# A minibinder against a Xanthobacter response regulator receiver protein

Target, a response regulator receiver protein from Xanthobacter: MIFSGKRVLVVEDEFLVALGLEDNLRSLGCTVVGPIASLAGAMEAAAHERVDAAILDVNLAGEAVYPAASILADRGIPFIFCSGYTGSVRMPTEFADAPRVAKPYTSRAIAEALSDLLSSGPSGETILHGPANAASEM

Starting minibinder, 66 residues: SIDFEKLGELLREVKRLNSEKKEAEKEVDRNNTEETRGALADVMAKLREIGPELMAFIKRQIAKLQ

Here is the predicted structure of the unmutated complex.
């Protein structure tokens, strides 16, 4: 089972939203690291925690999550961005191909995005499907 | 000294909001429109509003045990 035993870092500043996401991930068989509500905490966890994947809210109380995403990328840890409620958000060039889910997301949308992420391997590389492209998986 | 009545009120409200969230999610999954996303967004906003209150309450209760 692709989710069972996976450790997932959750970075989300809205407490009960974060708890709902945690509950969803646990029901899939994941262990949740966090939830982390601040950029500083997210960077610390990204640098030091053993995680298989991360779900990152782009906006943490007005600060962008990208420094934490960079640390995860340096470690080869795959991640999903959760973008704002206004639909697509222009991402920095280095994360243009990173998977994203628009708010408000459903438990199903998160599970599908995470399944695609974990099927693509740790760095998002897919030997059979070419370069890292989160939308390329079934 | 633990305020069990207030704890119960907050937990019941969170439970109700989580139930509303699950129903709103089903509607988005069934028919993804601005109206169904808007309903889900409204429930999520209520969860965002009650979250700090619950967190602060829990921290105060933990402090009483130390």
């Amino acid at each position: 089972m692709i989710f069972s035993g996976k450790r997932v870092l959750v970075v989300e500043d809205e407490f009960l939203v974060a708890l709902g996401l945690e509950d969803n991930l646990r029901s899939l068989g994941c262990t949740v690291v966090g939830p982390i509500a601040s950029l500083a905490g997210a960077m610390e966890a990204a640098a030091h925690e053993r995680v298989d994947a991360a779900i990152l809210d782009v906006n943490l109380a007005g600060e962008a999550v990208y420094p934490a995403a960079s640390i995860l990328a340096d470690r080869g840890i795959p991640f999903i961005f959760c973008s704002g409620y206004t639909g697509s958000v222009r991402m920095p060039t280095e994360f243009a191909d990173a998977p994203r889910v628009a708010k408000p997301y459903t438990s199903r949308a998160i599970a599908e995005a995470l399944s695609d992420l974990l099927s693509s391997g740790p760095s998002g590389e897919t030997i059979l499907h070419g370069p890292a492209n989160a939308a390329s998986e079934m | 000294s633990i305020d069990f009545e207030k704890l119960g009120e907050l937990l019941r409200e969170v439970k109700r909001l989580n139930s509303e969230k699950k129903e709103a999610e089903k509607e988005v999954d069934r028919n993804n429109t601005e109206e169904t996303r808007g309903a889900l967004a409204d429930v999520m906003a209520k969860l965002r509003e009650i979250g700090p209150e619950l967190m602060a309450f829990i921290k105060r209760q933990i402090a009483k045990l130390q």

The site has a hydrophobic helical patch formed by target Phe15, Leu16 and Val17, with Glu14 in the adjoining loop. It extends over a loop holding target Pro104, Tyr105 and Thr106 to Ser107 and Arg108 in the next helix. The binder meets this surface with its first and second helices.

All structures and binding outcomes described here are computed by a model, and none is measured. Each candidate is made from the best design so far, the incumbent, and compared with it. Changes are always to the binder.

## The target's Thr106 and Ser107

Q: How does Glu25Trp, in the binder's first helix, compare with the starting design?

A: Predicted affinity decreases sharply. Binder Glu25 lies against target Thr106 and hydrogen bonds to Ser107, including its backbone. With tryptophan, the model finds no reliable placement for the binder. The bulky ring cannot accept hydrogen bonds as a carboxylate does, which probably explains the loss.

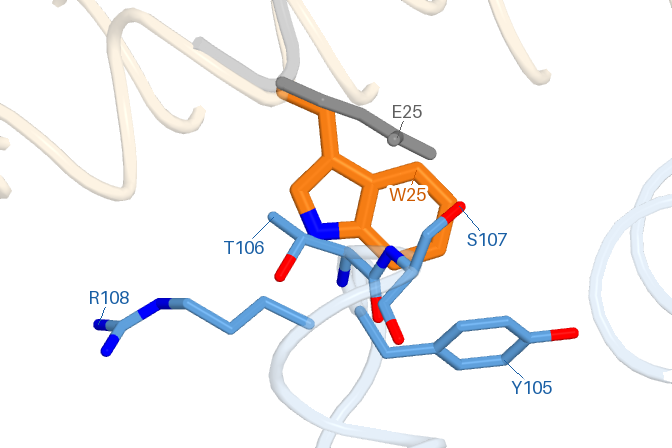
Glu25Trp is laid onto the earlier design's pose, with the old side chain in gray, the new one in orange and target Tyr105, Thr106, Ser107 and Arg108 in blue. Only one of the repeated predictions is pictured each time, with dashes for its possible hydrogen bonds; only those that persist from model to model count as bonds in the text.

Q: What does Val28Ser do, a turn further along that helix?

A: It is predicted to weaken binding greatly. Binder Val28 rests on target Thr106, whereas the serine candidate has no dependable bound arrangement. Threonine offers a methyl group as well as a hydroxyl, and valine likely covers that nonpolar surface better than a small, polar serine can.

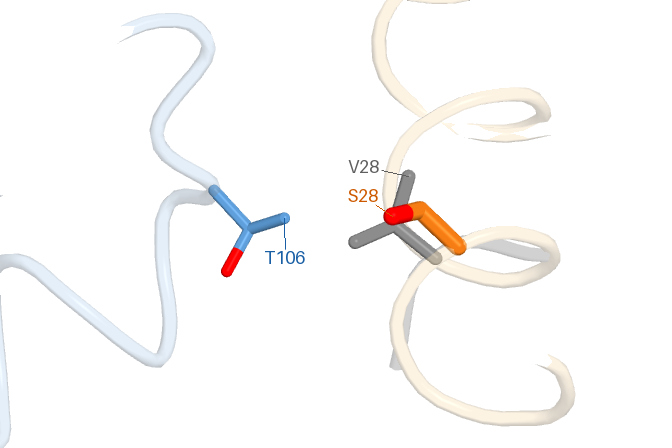
Val28Ser is overlaid on the earlier design's pose beside target Thr106.

## From target Glu14 across to the Pro104 loop

Q: What follows from Arg48Phe in the binder's second helix?

A: Predicted affinity decreases steeply. In the starting design, binder Arg48 lies against target Glu14 and forms a salt bridge with it. Phenylalanine leaves the complex uncertain, plausibly because a neutral ring makes a poor partner for an acidic side chain.

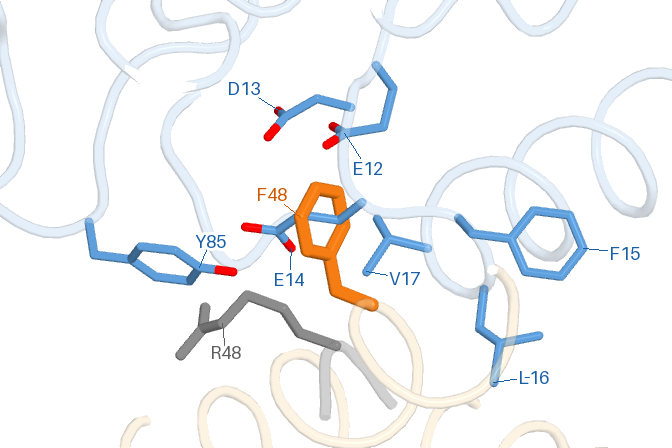
Arg48Phe is laid onto the earlier design's pose near target Glu14, Val17, Tyr85 and their neighbours.

Q: How does Leu40Val, also in the second helix, fare?

A: This change is predicted to weaken binding severely. Binder Leu40 sits against the ring of target Pro104, and with valine the binder cannot be placed with confidence. Valine is also hydrophobic, but it is shorter and less suited to a helix, and either property could contribute.

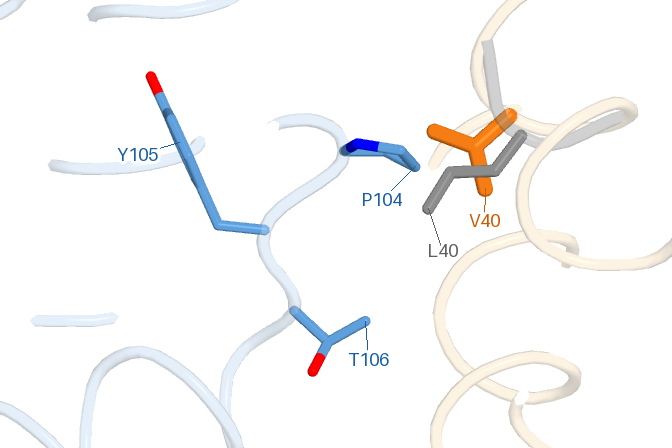
Leu40Val is shown with target Pro104, Tyr105 and Thr106.

Q: What happens with Glu25Tyr in the first helix?

A: A large decrease in predicted affinity results. No trustworthy structure shows what replaces the hydrogen bonds from binder Glu25 to target Ser107. Tyrosine has a hydroxyl, but on the end of a rigid ring it probably cannot reproduce glutamate's geometry.

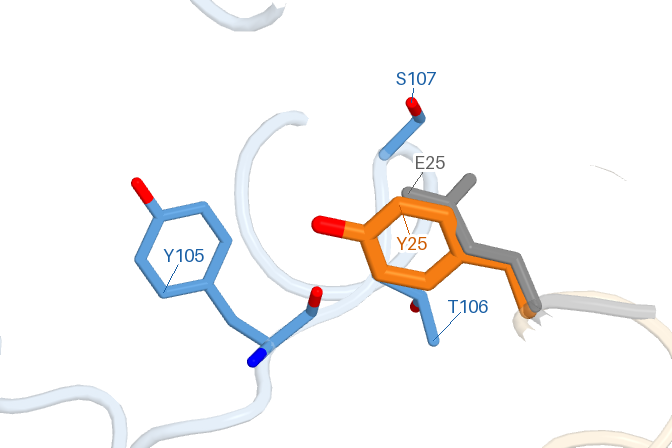
Glu25Tyr is superimposed on the earlier design's pose by target Tyr105, Thr106 and Ser107.

## The target helices bearing Leu16 and Ser107

Q: What is the effect of Gly51Ala in the binder's second helix?

A: It is predicted to weaken binding drastically. Binder Gly51 only grazes target Phe15 and Leu16, and the alanine candidate yields no convincing complex. Alanine usually stabilizes a helix relative to glycine, so the result suggests that there is no room here for even a methyl group.

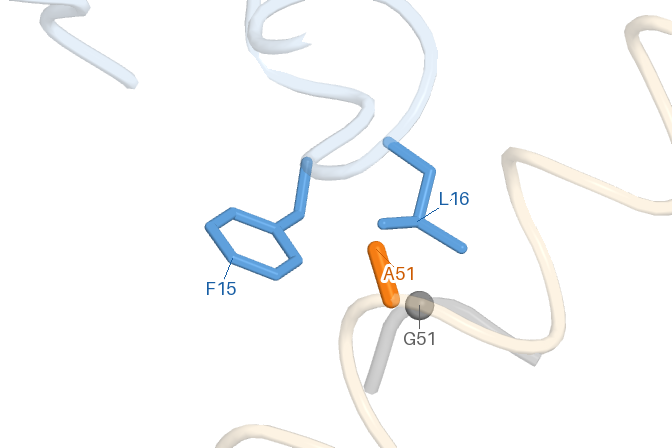
Gly51Ala appears next to target Phe15 and Leu16.

Q: How does Glu25Ser, a small polar residue in the first helix, compare?

A: Predicted affinity again decreases sharply, and the binder's placement is uncertain. Serine is probably too short to reach target Ser107 as glutamate does. Since tryptophan, tyrosine and serine all fare badly, the loss of glutamate's contacts is a better common explanation than bulk.

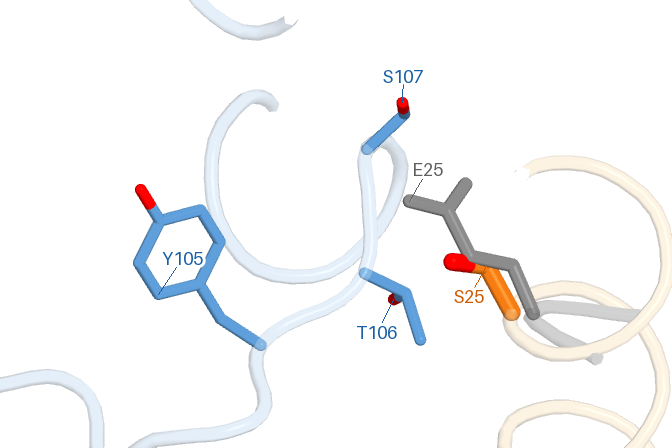
Glu25Ser is laid onto the earlier design's pose alongside target Tyr105, Thr106 and Ser107.

Q: What does Leu47Trp do in the second helix?

A: The change is predicted to weaken binding. Binder Leu47 makes a nonpolar contact with target Leu16, while tryptophan gives no reliable complex. Its broad ring keeps the position hydrophobic but may fit poorly in a space that suits leucine.

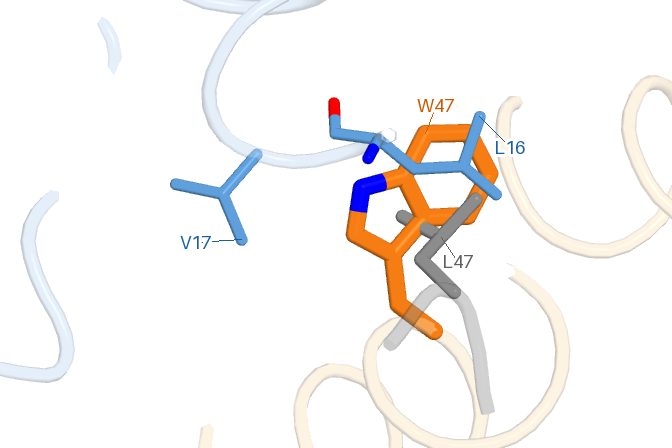
Leu47Trp is drawn with target Leu16 and Val17.

Q: And Leu47His at the same position?

A: Predicted affinity decreases greatly, so the starting design remains the incumbent. The model cannot settle where this candidate sits. Histidine lacks both leucine's shape and its nonpolar character, which may be why it serves even less well than tryptophan opposite target Leu16.

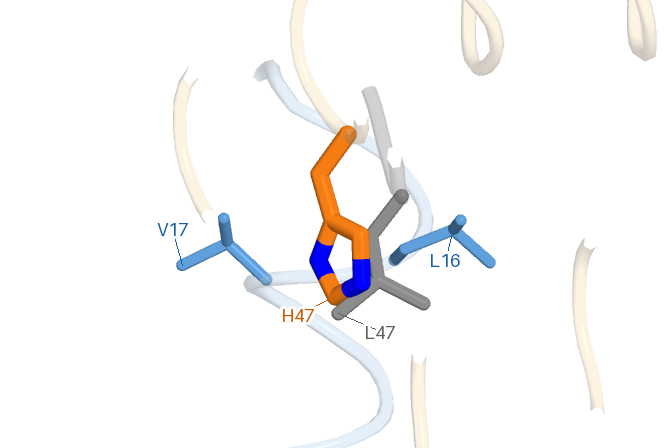
Leu47His is shown beside target Leu16 and Val17.

## The binder's second helix over target Glu14 to Val17

Q: What comes of Ile50Leu?

A: It is predicted to strengthen binding, and this candidate becomes the incumbent. Binder Ile50 scarcely reaches target Leu16, whereas Leu50 settles against it. The two residues have the same atoms, but leucine branches further from the backbone, which apparently puts its methyl groups where the target can meet them.

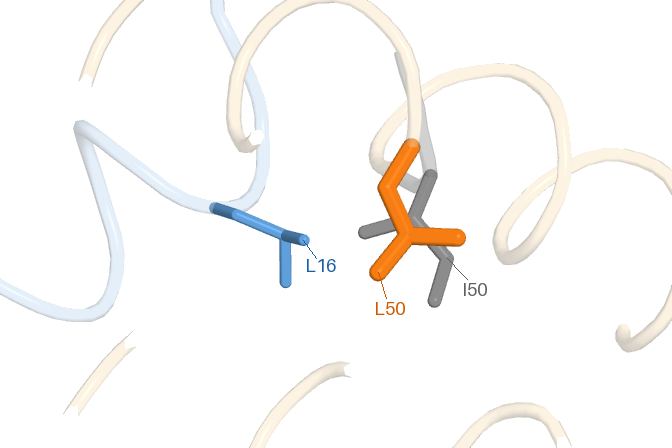
Ile50Leu is shown facing target Leu16.

Q: With Leu50 in place, how does Arg48Lys fare?

A: Predicted affinity is about the same, and the incumbent keeps arginine. In this incumbent, binder Arg48 contacts target Glu14 without the salt bridge seen at the start. Lysine keeps the contact, though its charge lies near target Lys103. Set beside the phenylalanine result, this suggests that a flexible, positive side chain suits the position.

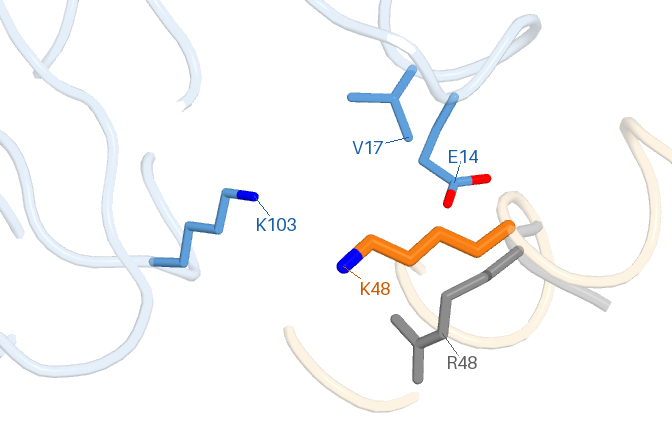
Arg48Lys is shown with the old binder laid onto the new pose, near target Glu14, Val17 and Lys103.

Q: What does Gly51Ala do now that its neighbour is leucine?

A: Once more it is predicted to weaken binding severely. The light touch of binder Gly51 on target Phe15 and Leu16 gives way to an uncertain complex. If crowding is the cause, Leu50 does not relieve it.

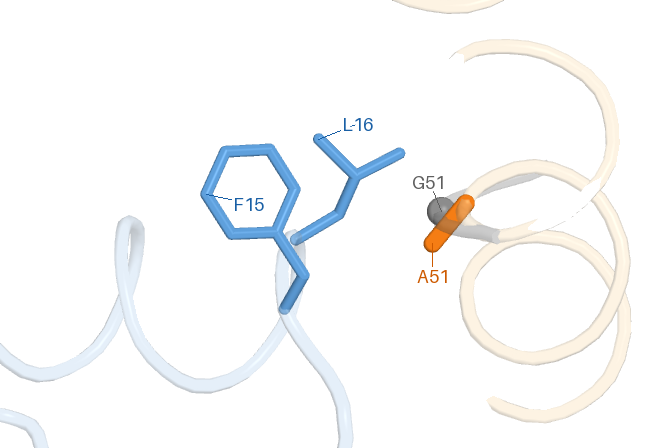
Gly51Ala is drawn with target Phe15 and Leu16.

Q: How does Leu47His behave in this incumbent?

A: Predicted affinity decreases steeply here too. Binder Leu47 still leans on target Leu16, and histidine again leaves no credible placement. The contact from Leu50 seems unable to stand in for the one at position 47.

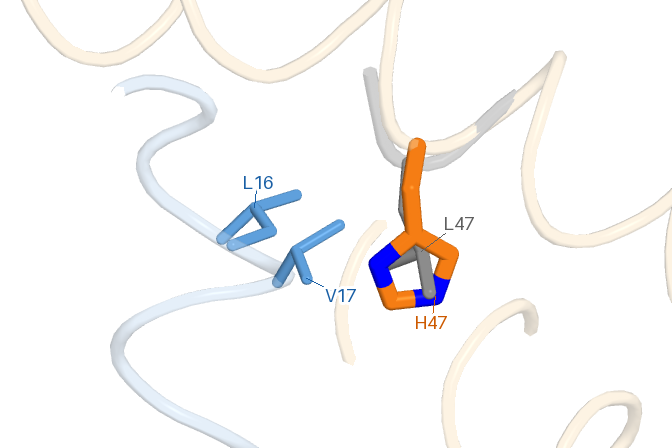
Leu47His appears alongside target Leu16 and Val17.

## The binder's connecting loop and first helix

Q: What is the effect of Asn32Glu, in the loop between the first and second helices?

A: Predicted affinity is essentially unchanged, and the change is not kept. Neither asparagine nor glutamate makes a lasting contact with the target, so the added charge presumably has little to act on.

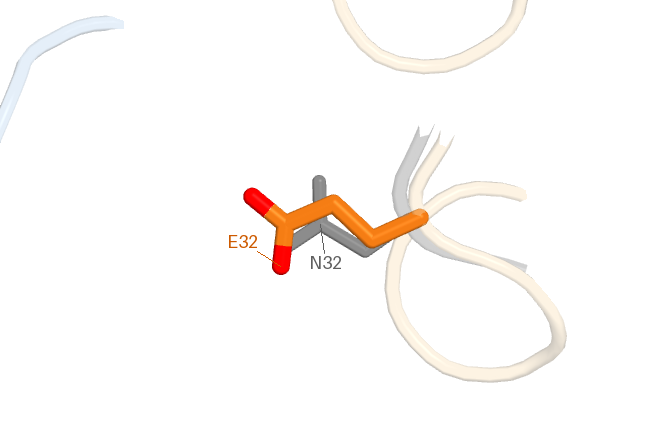
Asn32Glu is shown with no target residue close enough to be drawn.

Q: What happens with Asn18Phe in the first helix?

A: Predicted affinity increases greatly, and the new incumbent carries Asn18Phe + Ile50Leu. Binder Asn18 has no consistent partner on the target, but Phe18 lies across target Leu16, Leu19 and Gly20. Glycine has no side chain, so it probably leaves a shallow hollow beside the leucines where a flat ring can bury nonpolar surface.

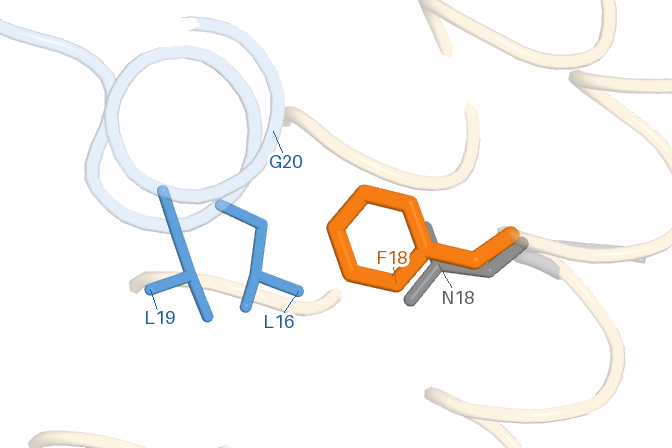
Asn18Phe is shown with target Leu16, Leu19 and Gly20.

Q: How does Val14Leu, a turn earlier in that helix, compare?

A: It is predicted to weaken binding, so valine stays. Both side chains rest against target Leu16, and the contacts alone do not explain the difference. The larger leucine may fit less comfortably among the other binder residues gathered there.

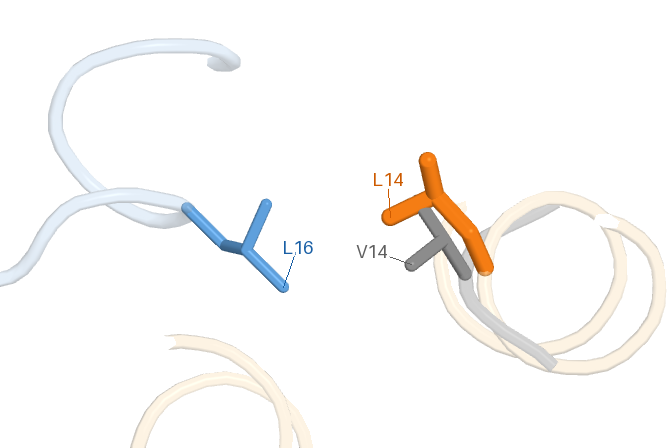
Val14Leu is drawn beside target Leu16.

## The rim beside target Pro104

Q: What does Arg37Lys do, early in the binder's second helix?

A: Predicted affinity holds about level, and arginine is retained. Binder Arg37 lies against target Pro104 in the starting design but only brushes it in the incumbent, as does lysine. Exchanging one long, positive side chain for another probably matters little at so marginal a contact.

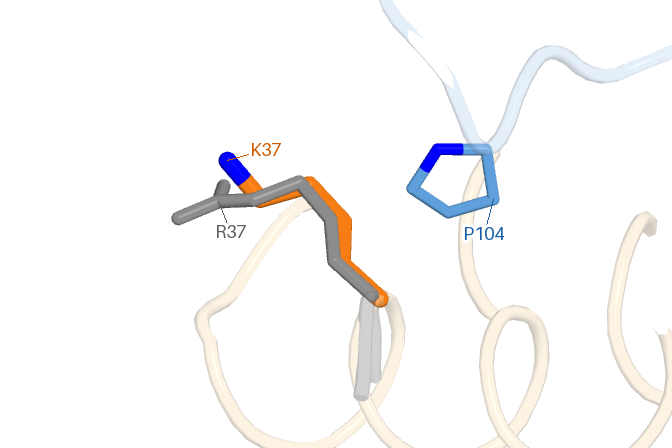
Arg37Lys is shown near target Pro104.

## The whole interface

The best design in the series carries Asn18Phe + Ile50Leu. Its predicted affinity is far higher than that of the starting design, and its interface is modelled with confidence.

Its sequence: SIDFEKLGELLREVKRLFSEKKEAEKEVDRNNTEETRGALADVMAKLRELGPELMAFIKRQIAKLQ

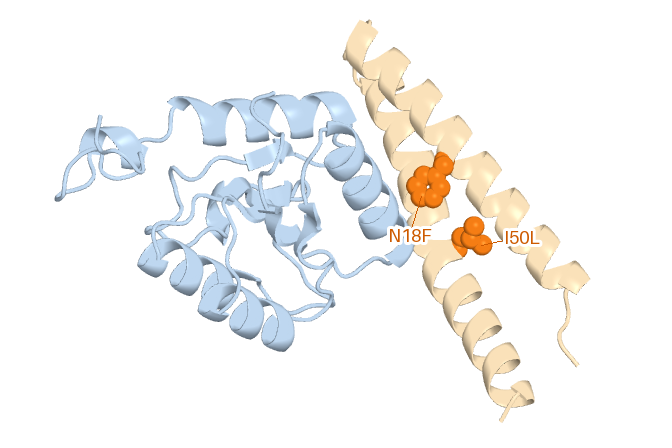
The whole final complex is shown with the target in pale blue, the binder in pale orange and the side chains that differ from the start as orange spheres.

The predictions favor a closely fitted hydrophobic surface around target Leu16. On the binder, that means phenylalanine at 18, reaching on to target Leu19 and Gly20, with valine at 14 and leucines at 47 and 50. Glycine is preferred to alanine at 51. Binder Met44 and Met55 cover target Val17 and Phe15, respectively, though no candidate tests them.

Across the site, the predictions favor glutamate at binder position 25 to hydrogen bond with target Ser107, valine at 28 against Thr106, and leucine at 40 against Pro104. Binder Asp29, which hydrogen bonds to target Thr106 and touches Arg108, and binder Ala41, beside target Pro104, are also untested. Opposite target Glu14, either arginine or lysine serves at binder position 48.

The changes to avoid, by these predictions, are those that remove the binder's carboxylate at 25, shrink the nonpolar side chains at 28 or 40, put an aromatic ring at 47 or 48, or add bulk at 14 or 51. Extra hydrophobic bulk is favored at position 18, where it reaches more of the target without giving up an existing contact.